The target is the riboflavin biosynthesis protein RibT from Sinobaca.

Target sequence: MFMKFKPAQRKIAMGLLSYTPEEKSIKLLLETVQKYETESSWELFLWKEKEDIVGVIGIVNETENTVRLQHLCINPSYRGEGLGRKMVEVMQQRLQKNMVPSDAVKSFLESCQQEETQST

Starting binder sequence: NPPGVLSKDQEENARIFIELLRELKEDTTLPVANKRNFLAMITRMLEKYVEVKGGAGTKSGRMYNEIASAFYKRTATVDEIIDMQVDLFEELLQ

The predicted pose of the binder on its target:
Amino acid sequence: MFMKFKPAQRKIAMGLLSYTPEEKSIKLLLETVQKYETESSWELFLWKEKEDIVGVIGIVNETENTVRLQHLCINPSYRGEGLGRKMVEVMQQRLQKNMVPSDAVKSFLESCQQEETQST
Amino acid sequence: NPPGVLSKDQEENARIFIELLRELKEDTTLPVANKRNFLAMITRMLEKYVEVKGGAGTKSGRMYNEIASAFYKRTATVDEIIDMQVDLFEELLQ
Repeated sequence: MFMKFKPAQRKIAMGLLSYTPEEKSIKLLLETVQKYETESSWELFLWKEKEDIVGVIGIVNETENTVRLQHLCINPSYRGEGLGRKMVEVMQQRLQKNMVPSDAVKSFLESCQQEETQST
Repeated sequence: NPPGVLSKDQEENARIFIELLRELKEDTTLPVANKRNFLAMITRMLEKYVEVKGGAGTKSGRMYNEIASAFYKRTATVDEIIDMQVDLFEELLQ
């Protein structure tokens, strides 16, 4: 279940976002979190399973009809259970927009879209 | 930077980590799994600081090895790992 990121959850977001290769230092990670806190086009959502926040999805609104998937990070203990695919599916249904990947998530997002749609 | 000396940026970052760790210890609402993710992040980032100080054969290196072992083998509590990480950052700043 998604909940919108709030500044009080900063350390949760940092811990999960740190699994992305682009977030190599604490200063860069804080800068990324600050974008989600202050820039209106940057939105971060937390995924809760029971009592635990186990994943984050970050999007950037690029146009009226297009969002970029900027971050998709999941607690390693919850990987391999299809959670990343579920998070993408739920977010796509919620936004009703065309979702395009950043470089870091490109392979994963394309994998999700291929399984939903058989190419013909 | 000269060998064995943290840069000014690294010193500033170490102080940021200490502040964040102390805030984490005081936070009673954050689930253990999320605290562990934060501590895993810091353990990964600590390795670079220890390398600057001379690596495994130094006091900082031995402190780091104890933290990594206790964290990944789960032989210490979250609060104990927090205290150990703070102690290591303080050692690195000396």

All structures and effects described here are predicted, and none rests on binding measurements.

## Design 1: R44→Q/M45→Y

The binder bearing R44→Q/M45→Y is predicted to engage the target far less tightly than the parent, the best design so far and here the starting sequence. In the parent's second helix, R44 hydrogen-bonds to target S18 and packs against Y19, while M45 rests on target S25 and I26. The variant has no reliable modelled position on the target. Shortening one side chain and enlarging its neighbor may spoil the fit, but their effects cannot be separated.

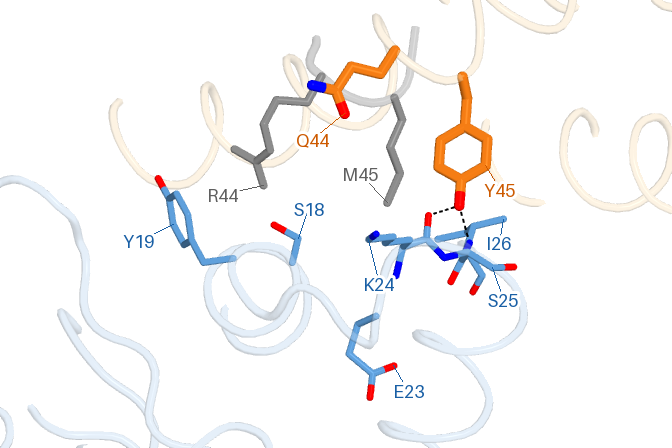
R44→Q/M45→Y near target S18, Y19, S25 and I26, with old side chains gray, new ones orange and target residues blue. Here and below, any dashes link polar atoms that lie close in one sampled model; the text counts only contacts that most of the models share.

## Design 2: E12→R/I16→M/A33→R/M41→Y

For predicted binding, E12→R/I16→M/A33→R/M41→Y is very harmful. The parent's E12, in helix 1, forms a salt bridge with target K27, and M41, in helix 2, packs against target M14 and S18. Binder I16 and A33 only graze the target. No dependable complex emerges for the variant; charge reversal beside target K27 is one plausible contributor.

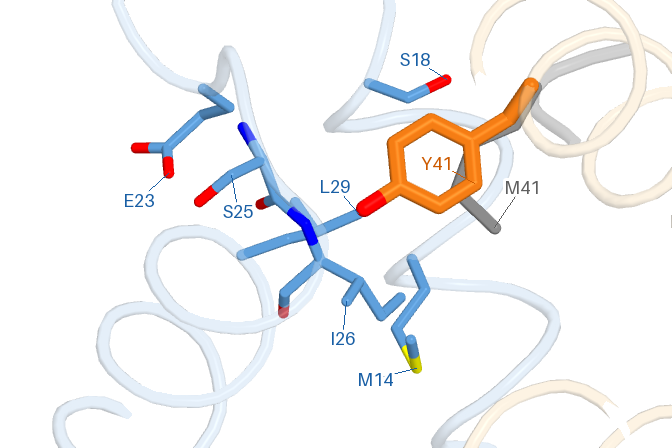
M41→Y near target M14, S18 and I26, with the variant overlaid on the parent's pose.

## Design 3: M45→Q

In the model, M45→Q renders the binder less sticky toward the target. Glutamine keeps the contact with target I26 but loses that with S25. Its polar amide probably covers this patch less well than the nonpolar methionine does.

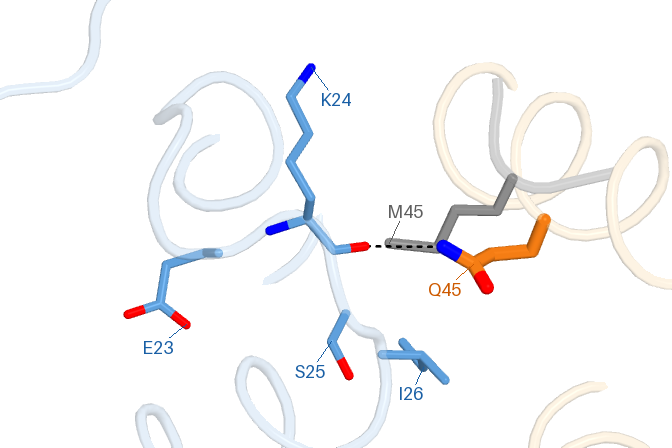
M45→Q beside target S25 and I26.

## Design 4: N34→W/N37→Q/M41→N/R44→N

In simulations, the N34→W/N37→Q/M41→N/R44→N variant is predicted to bind far less favorably than the parent. These substitutions run along the contact face of helix 2. In the parent, N34 packs against target I12 and I53 and hydrogen-bonds to the I53 backbone, N37 hydrogen-bonds to target Y19, and M41 and R44 cover the region around target S18. The variant's placement is too uncertain to show which change matters most.

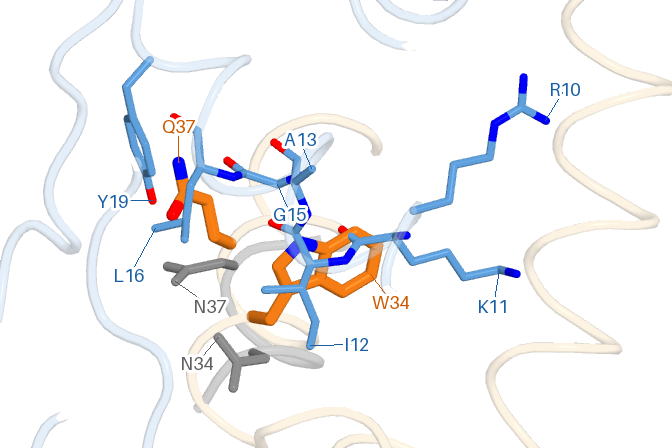
N34→W/N37→Q near target I12, G15, L16 and Y19, with the variant overlaid on the parent's pose.

## Design 5: N37→V

The N37→V variant is expected to bind more strongly than the parent. Valine gives up the hydrogen bond to target Y19 and packs against target G15 and L16 instead, while binder N34 loses its bond to the target I53 backbone. A compact nonpolar group apparently suits the surface beside the glycine well enough to outweigh these losses. This design becomes the parent.

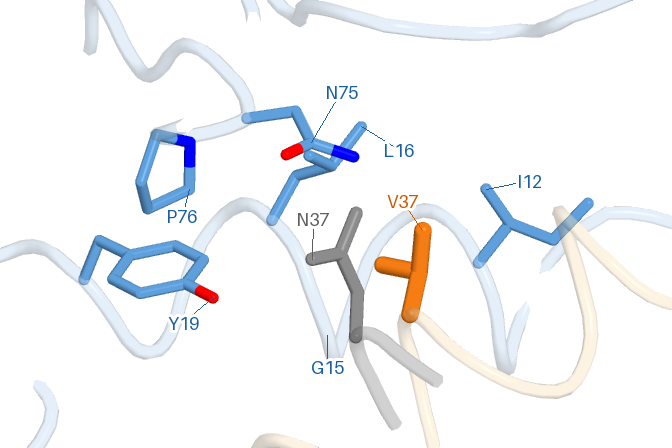
N37→V near target G15, L16 and Y19.

## Design 6: M41→F/M45→Q

The binder bearing M41→F/M45→Q is predicted to hold the target less tightly than the parent does. M41 lies against target M14, G15 and S18; phenylalanine leaves M14 and reaches I26 and L29. Binder position 45, already a marginal contact, loses steady touch with the target. The drop agrees with design 3, although the ring's share in it is unknown.

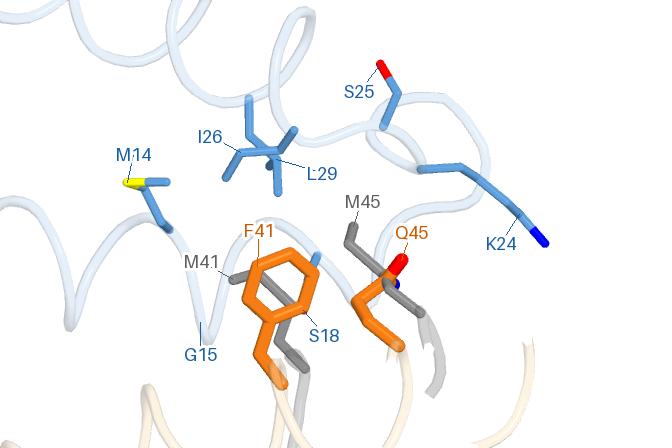
M41→F/M45→Q near target M14, S18, I26 and L29.

## Design 7: N13→S/M41→F

N13→S/M41→F is detrimental to computed binding. In helix 1, N13 packs against target I26 and K27, whereas the shorter serine only brushes I26. Binder F41 again reaches target I26 and L29, and N34 regains its backbone bond. However, the E12 salt bridge and the packing of binder I16 on target I26 and K27 disappear, suggesting a loosened helix 1.

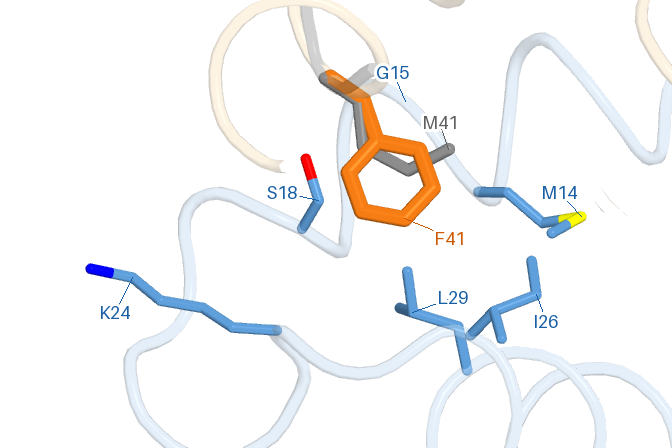
M41→F near target M14, S18, I26 and L29.

## Design 8: E12→R

E12→R makes the modelled binder far less sticky toward the target. The salt bridge to target K27 is lost, and arginine finds no lasting partner. Binder N13 and I16 also lose contact with K27, and I16 with I26, although N34 recovers its backbone bond. Repulsion between the positive charges probably pushes this part of helix 1 away, which could also help explain design 2.

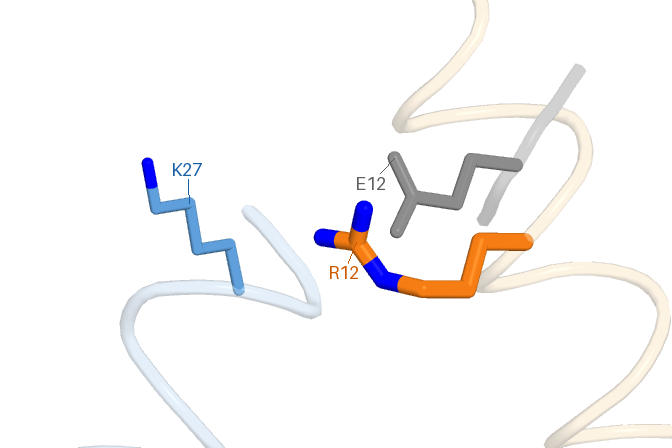
E12→R beside target K27.

## Design 9: N13→S

In the simulated complex, the N13→S variant is predicted to bind less favorably than the parent. Serine retains only a faint contact with target I26, and neither it nor binder I16 packs against target K27. In this parent, the longer asparagine seems to help seat helix 1. The substitution alone could therefore account for the decline in design 7.

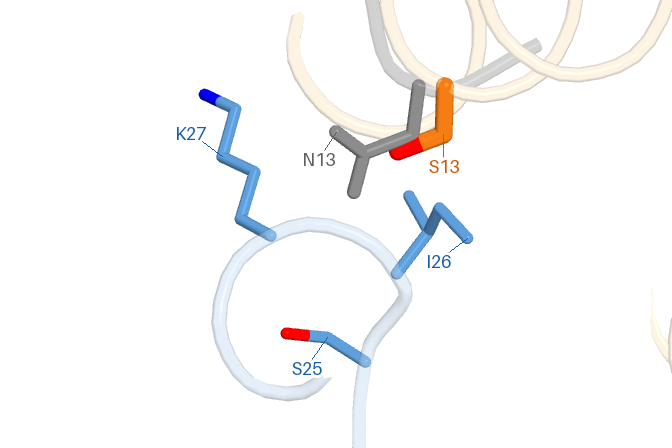
N13→S near target S25, I26 and K27.

## Design 10: D9→A/F38→H

The D9→A/F38→H variant is computed to bind far more weakly than the parent. It removes the helix 1 carboxylate that pairs with target K27 in the parent, and puts a smaller, more polar ring where F38, in helix 2, packs against target K11 and M14. Either change might destabilize the interface, and the variant yields no trustworthy pose to distinguish them.

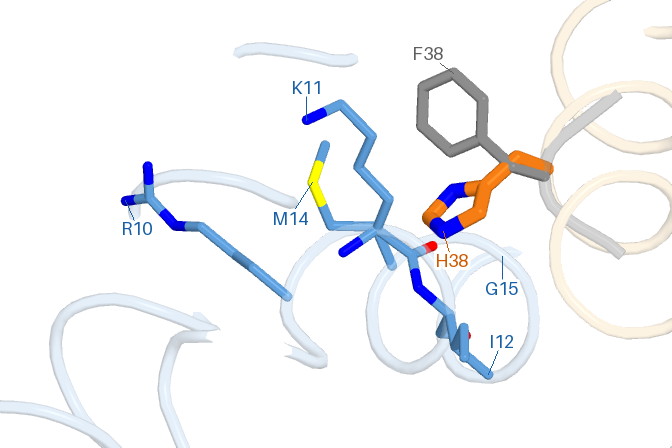
F38→H near target K11, I12 and M14, with the variant overlaid on the parent's pose.

## Design 11: L30→H/P31→T/M41→F/M45→Q

The binder bearing L30→H/P31→T/M41→F/M45→Q is predicted to engage the target more tightly than the parent does. In the loop before helix 2, L30 only skims target I12, whereas histidine packs against it and hydrogen-bonds to the target A8 backbone. T31 adds a faint contact with target E51. Binder N34 now bonds to the backbones of target E51 and I53, while F38 loses contact with target M14. F41 covers target S18, I26 and L29, and Q45 grazes target K24.

Because M41→F/M45→Q alone is unfavorable in design 6, the loop pair makes the difference here, perhaps by anchoring the start of helix 2. All four substitutions are carried forward.

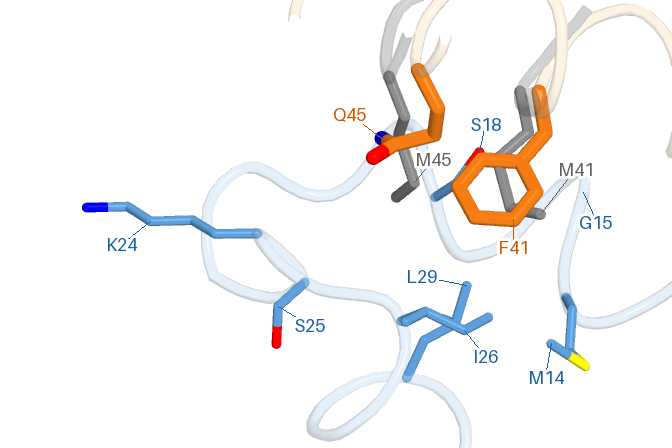
M41→F/M45→Q near target S18, K24, I26 and L29.

## Design 12: N13→S

In the new parent, N13→S is inconsequential for predicted binding. As in design 9, packing against target I26 and K27 dwindles to a light touch on I26, but no other contact is lost. The rest of this interface may compensate better. The parent keeps N13.

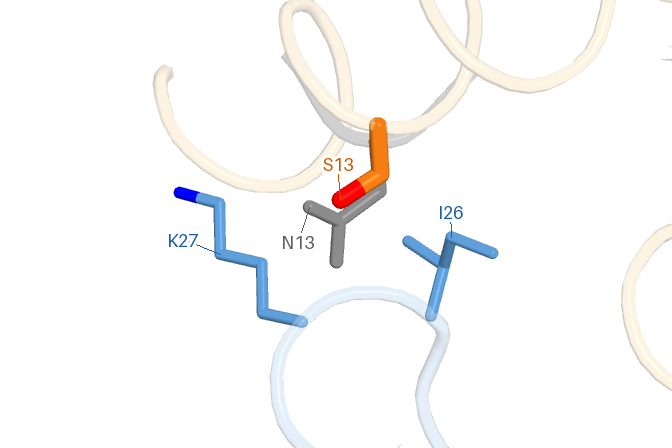
N13→S beside target I26 and K27.

## Design 13: E47→K

E47→K leaves the modelled binder about as sticky toward the target as before. Neither residue at this helix 2 position makes sustained contact with the target, which probably explains why the charge reversal is tolerated. It is not retained.

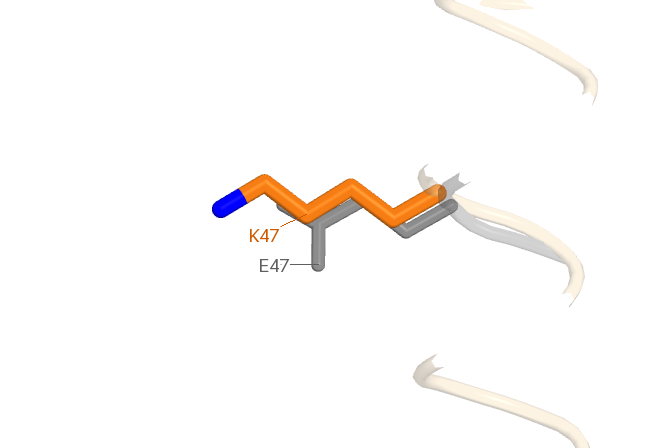
E47→K, with no target residue close enough to be drawn.

## Design 14: E23→D/N34→Q

In simulations, the E23→D/N34→Q variant is predicted to bind less favorably than the parent. Binder E23, in helix 1, forms a salt bridge with target K11, which the shorter aspartate hardly reaches. Q34 still packs against target I12 and I53 but lacks the asparagine's hydrogen bonds to the E51 and I53 backbones. Both substitutions preserve the functional group, so side-chain length appears to matter at one or both sites.

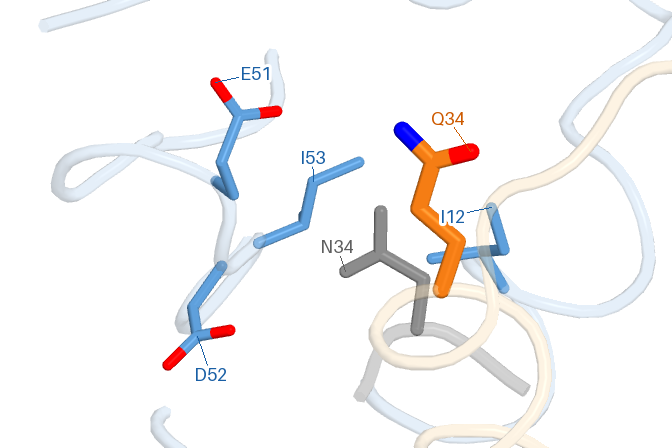
N34→Q near target I12, E51 and I53.

## Design 15: F17→G/G57→S

The F17→G/G57→S variant is expected to bind more strongly than the parent. Removing the helix 1 ring nearly abolishes position 17's contact with target I26. However, binder N13 gains hydrogen bonds to the backbones of target I26 and K27, and binder L20 gains packing against target M14. Loop position 57 stays clear of the target. The lost bulk may let helix 1 settle closer, although an indirect effect of S57 cannot be excluded. This design becomes the parent.

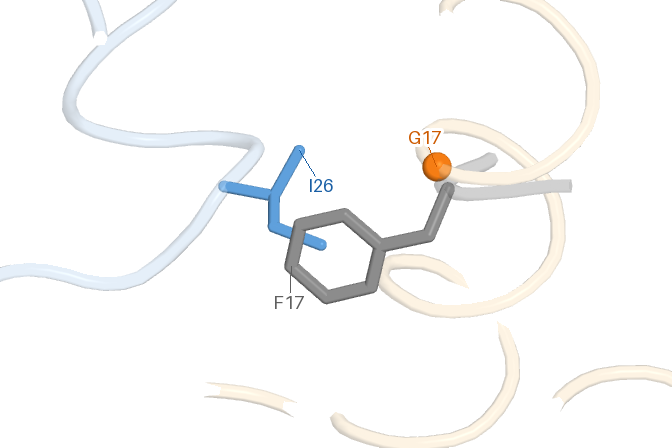
F17→G beside target I26.

## Design 16: E12→R/L24→P/N34→R/F38→M

The binder bearing E12→R/L24→P/N34→R/F38→M is predicted to engage the target far less tightly than the parent does, and it adopts a different pose. R12 abandons target K27 for the backbones of target S18 and E23. Proline, which tends to disrupt helices, loses L24's contact with target K11. R34 touches target A8 instead of I12, E51 and I53, and M38 packs against target K11 and I12 rather than K11 and M14. These new contacts apparently cannot replace the old anchors.

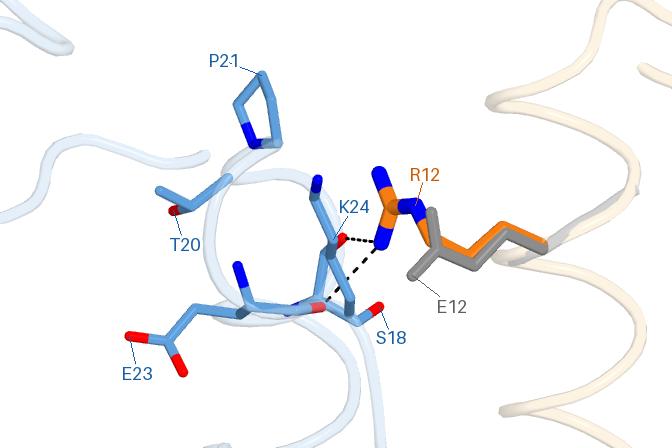
E12→R near target S18, P21, E23 and K24, with the parent overlaid on the variant's pose.

## Design 17: N13→S

N13→S makes little difference to computed binding in this parent. Serine loses hydrogen bonds to target S25 and the I26 backbone, but still packs against I26 and bonds to the K27 backbone. Binder D9 picks up a hydrogen bond to target S25 and binder F89 contacts target I26, possibly offsetting the loss. N13 is kept.

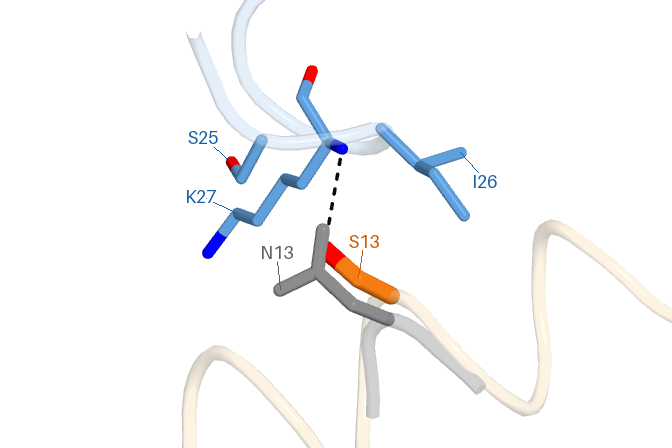
N13→S near target S25, I26 and K27.

## Design 18: E11→R

In the model, E11→R renders the binder neither appreciably more nor less sticky. Unlike its helix 1 neighbor E12, binder position 11 has no steady target partner with either side chain, so its charge seems unimportant. The parent is unchanged.

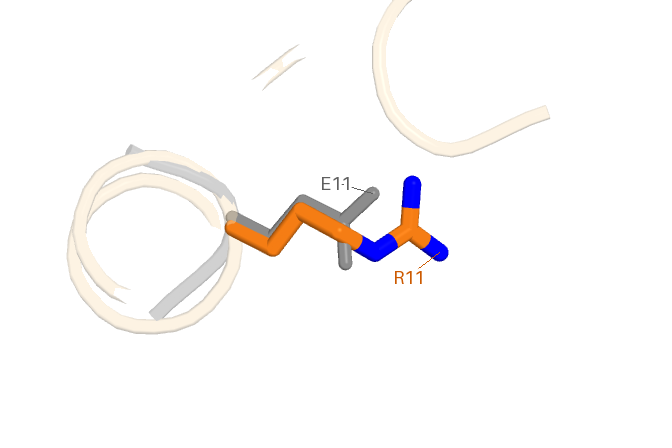
E11→R, with no target residue near enough to be shown.

## Design 19: F38→Y

In the simulated complex, the F38→Y variant is predicted to bind about as favorably as the parent. Both rings pack against target K11 and M14, and the added hydroxyl appears to be accommodated without benefit. F38 is kept.

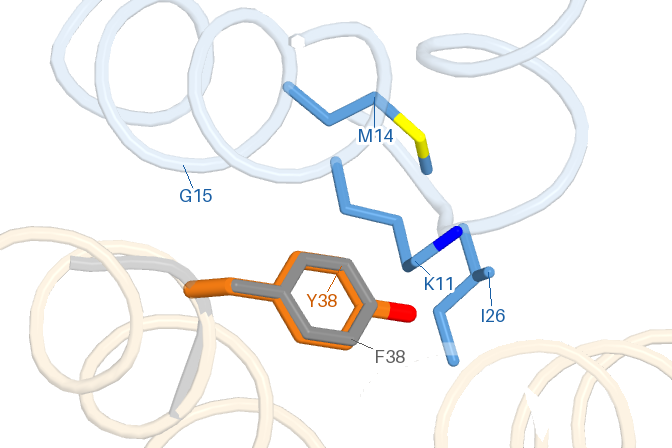
F38→Y near target K11 and M14.

## Final design and target preferences

The best binder is design 15, which carries F17→G/L30→H/P31→T/N37→V/M41→F/M45→Q/G57→S. It is predicted to bind far better than the starting design, with a confidently modelled interface.

Final sequence: NPPGVLSKDQEENARIGIELLRELKEDTTHTVANKRVFLAFITRQLEKYVEVKGGASTKSGRMYNEIASAFYKRTATVDEIIDMQVDLFEELLQ

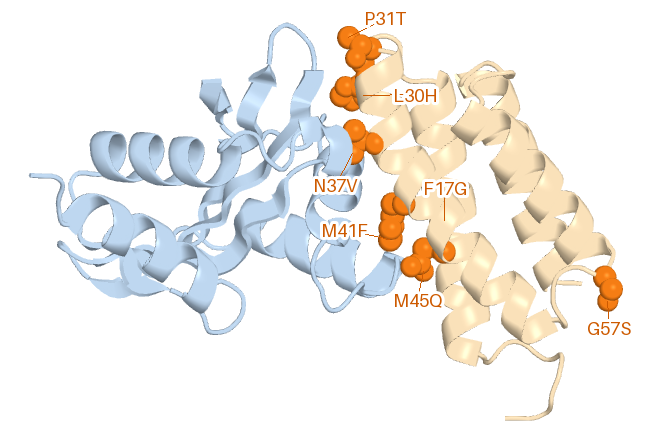
The final complex, with the target pale blue, the binder pale orange and side chains that differ from the start as orange spheres.

On helix 1, the predictions favor glutamate at binder position 12, facing target K27, and at position 23, facing target K11. Nonpolar I16, L20 and L24 pack around target I26, K27, M14 and K11. N13 supplies hydrogen bonds, though serine does about as well in the later parents. Glycine at position 17 is favored together with S57.

In the loop and helix 2, the predictions favor H30 with T31, asparagine at 34 to reach the target E51 and I53 backbones, and a compact nonpolar residue at 37 against target G15 and L16. Position 38 accepts phenylalanine or tyrosine against target K11 and M14. Binder F41, I42 and Q45 gather around target I26, R44 hydrogen-bonds to target S18 and Y19, and K48 pairs with target E23.

The clearest change to avoid is arginine at position 12. The models also disfavor E23→D/N34→Q, D9→A/F38→H, wholesale replacement of the helix 2 face, and M45→Q or M41→F/M45→Q without the loop substitutions. Charge reversals at the noncontacting positions 11 and 47 offer no predicted gain.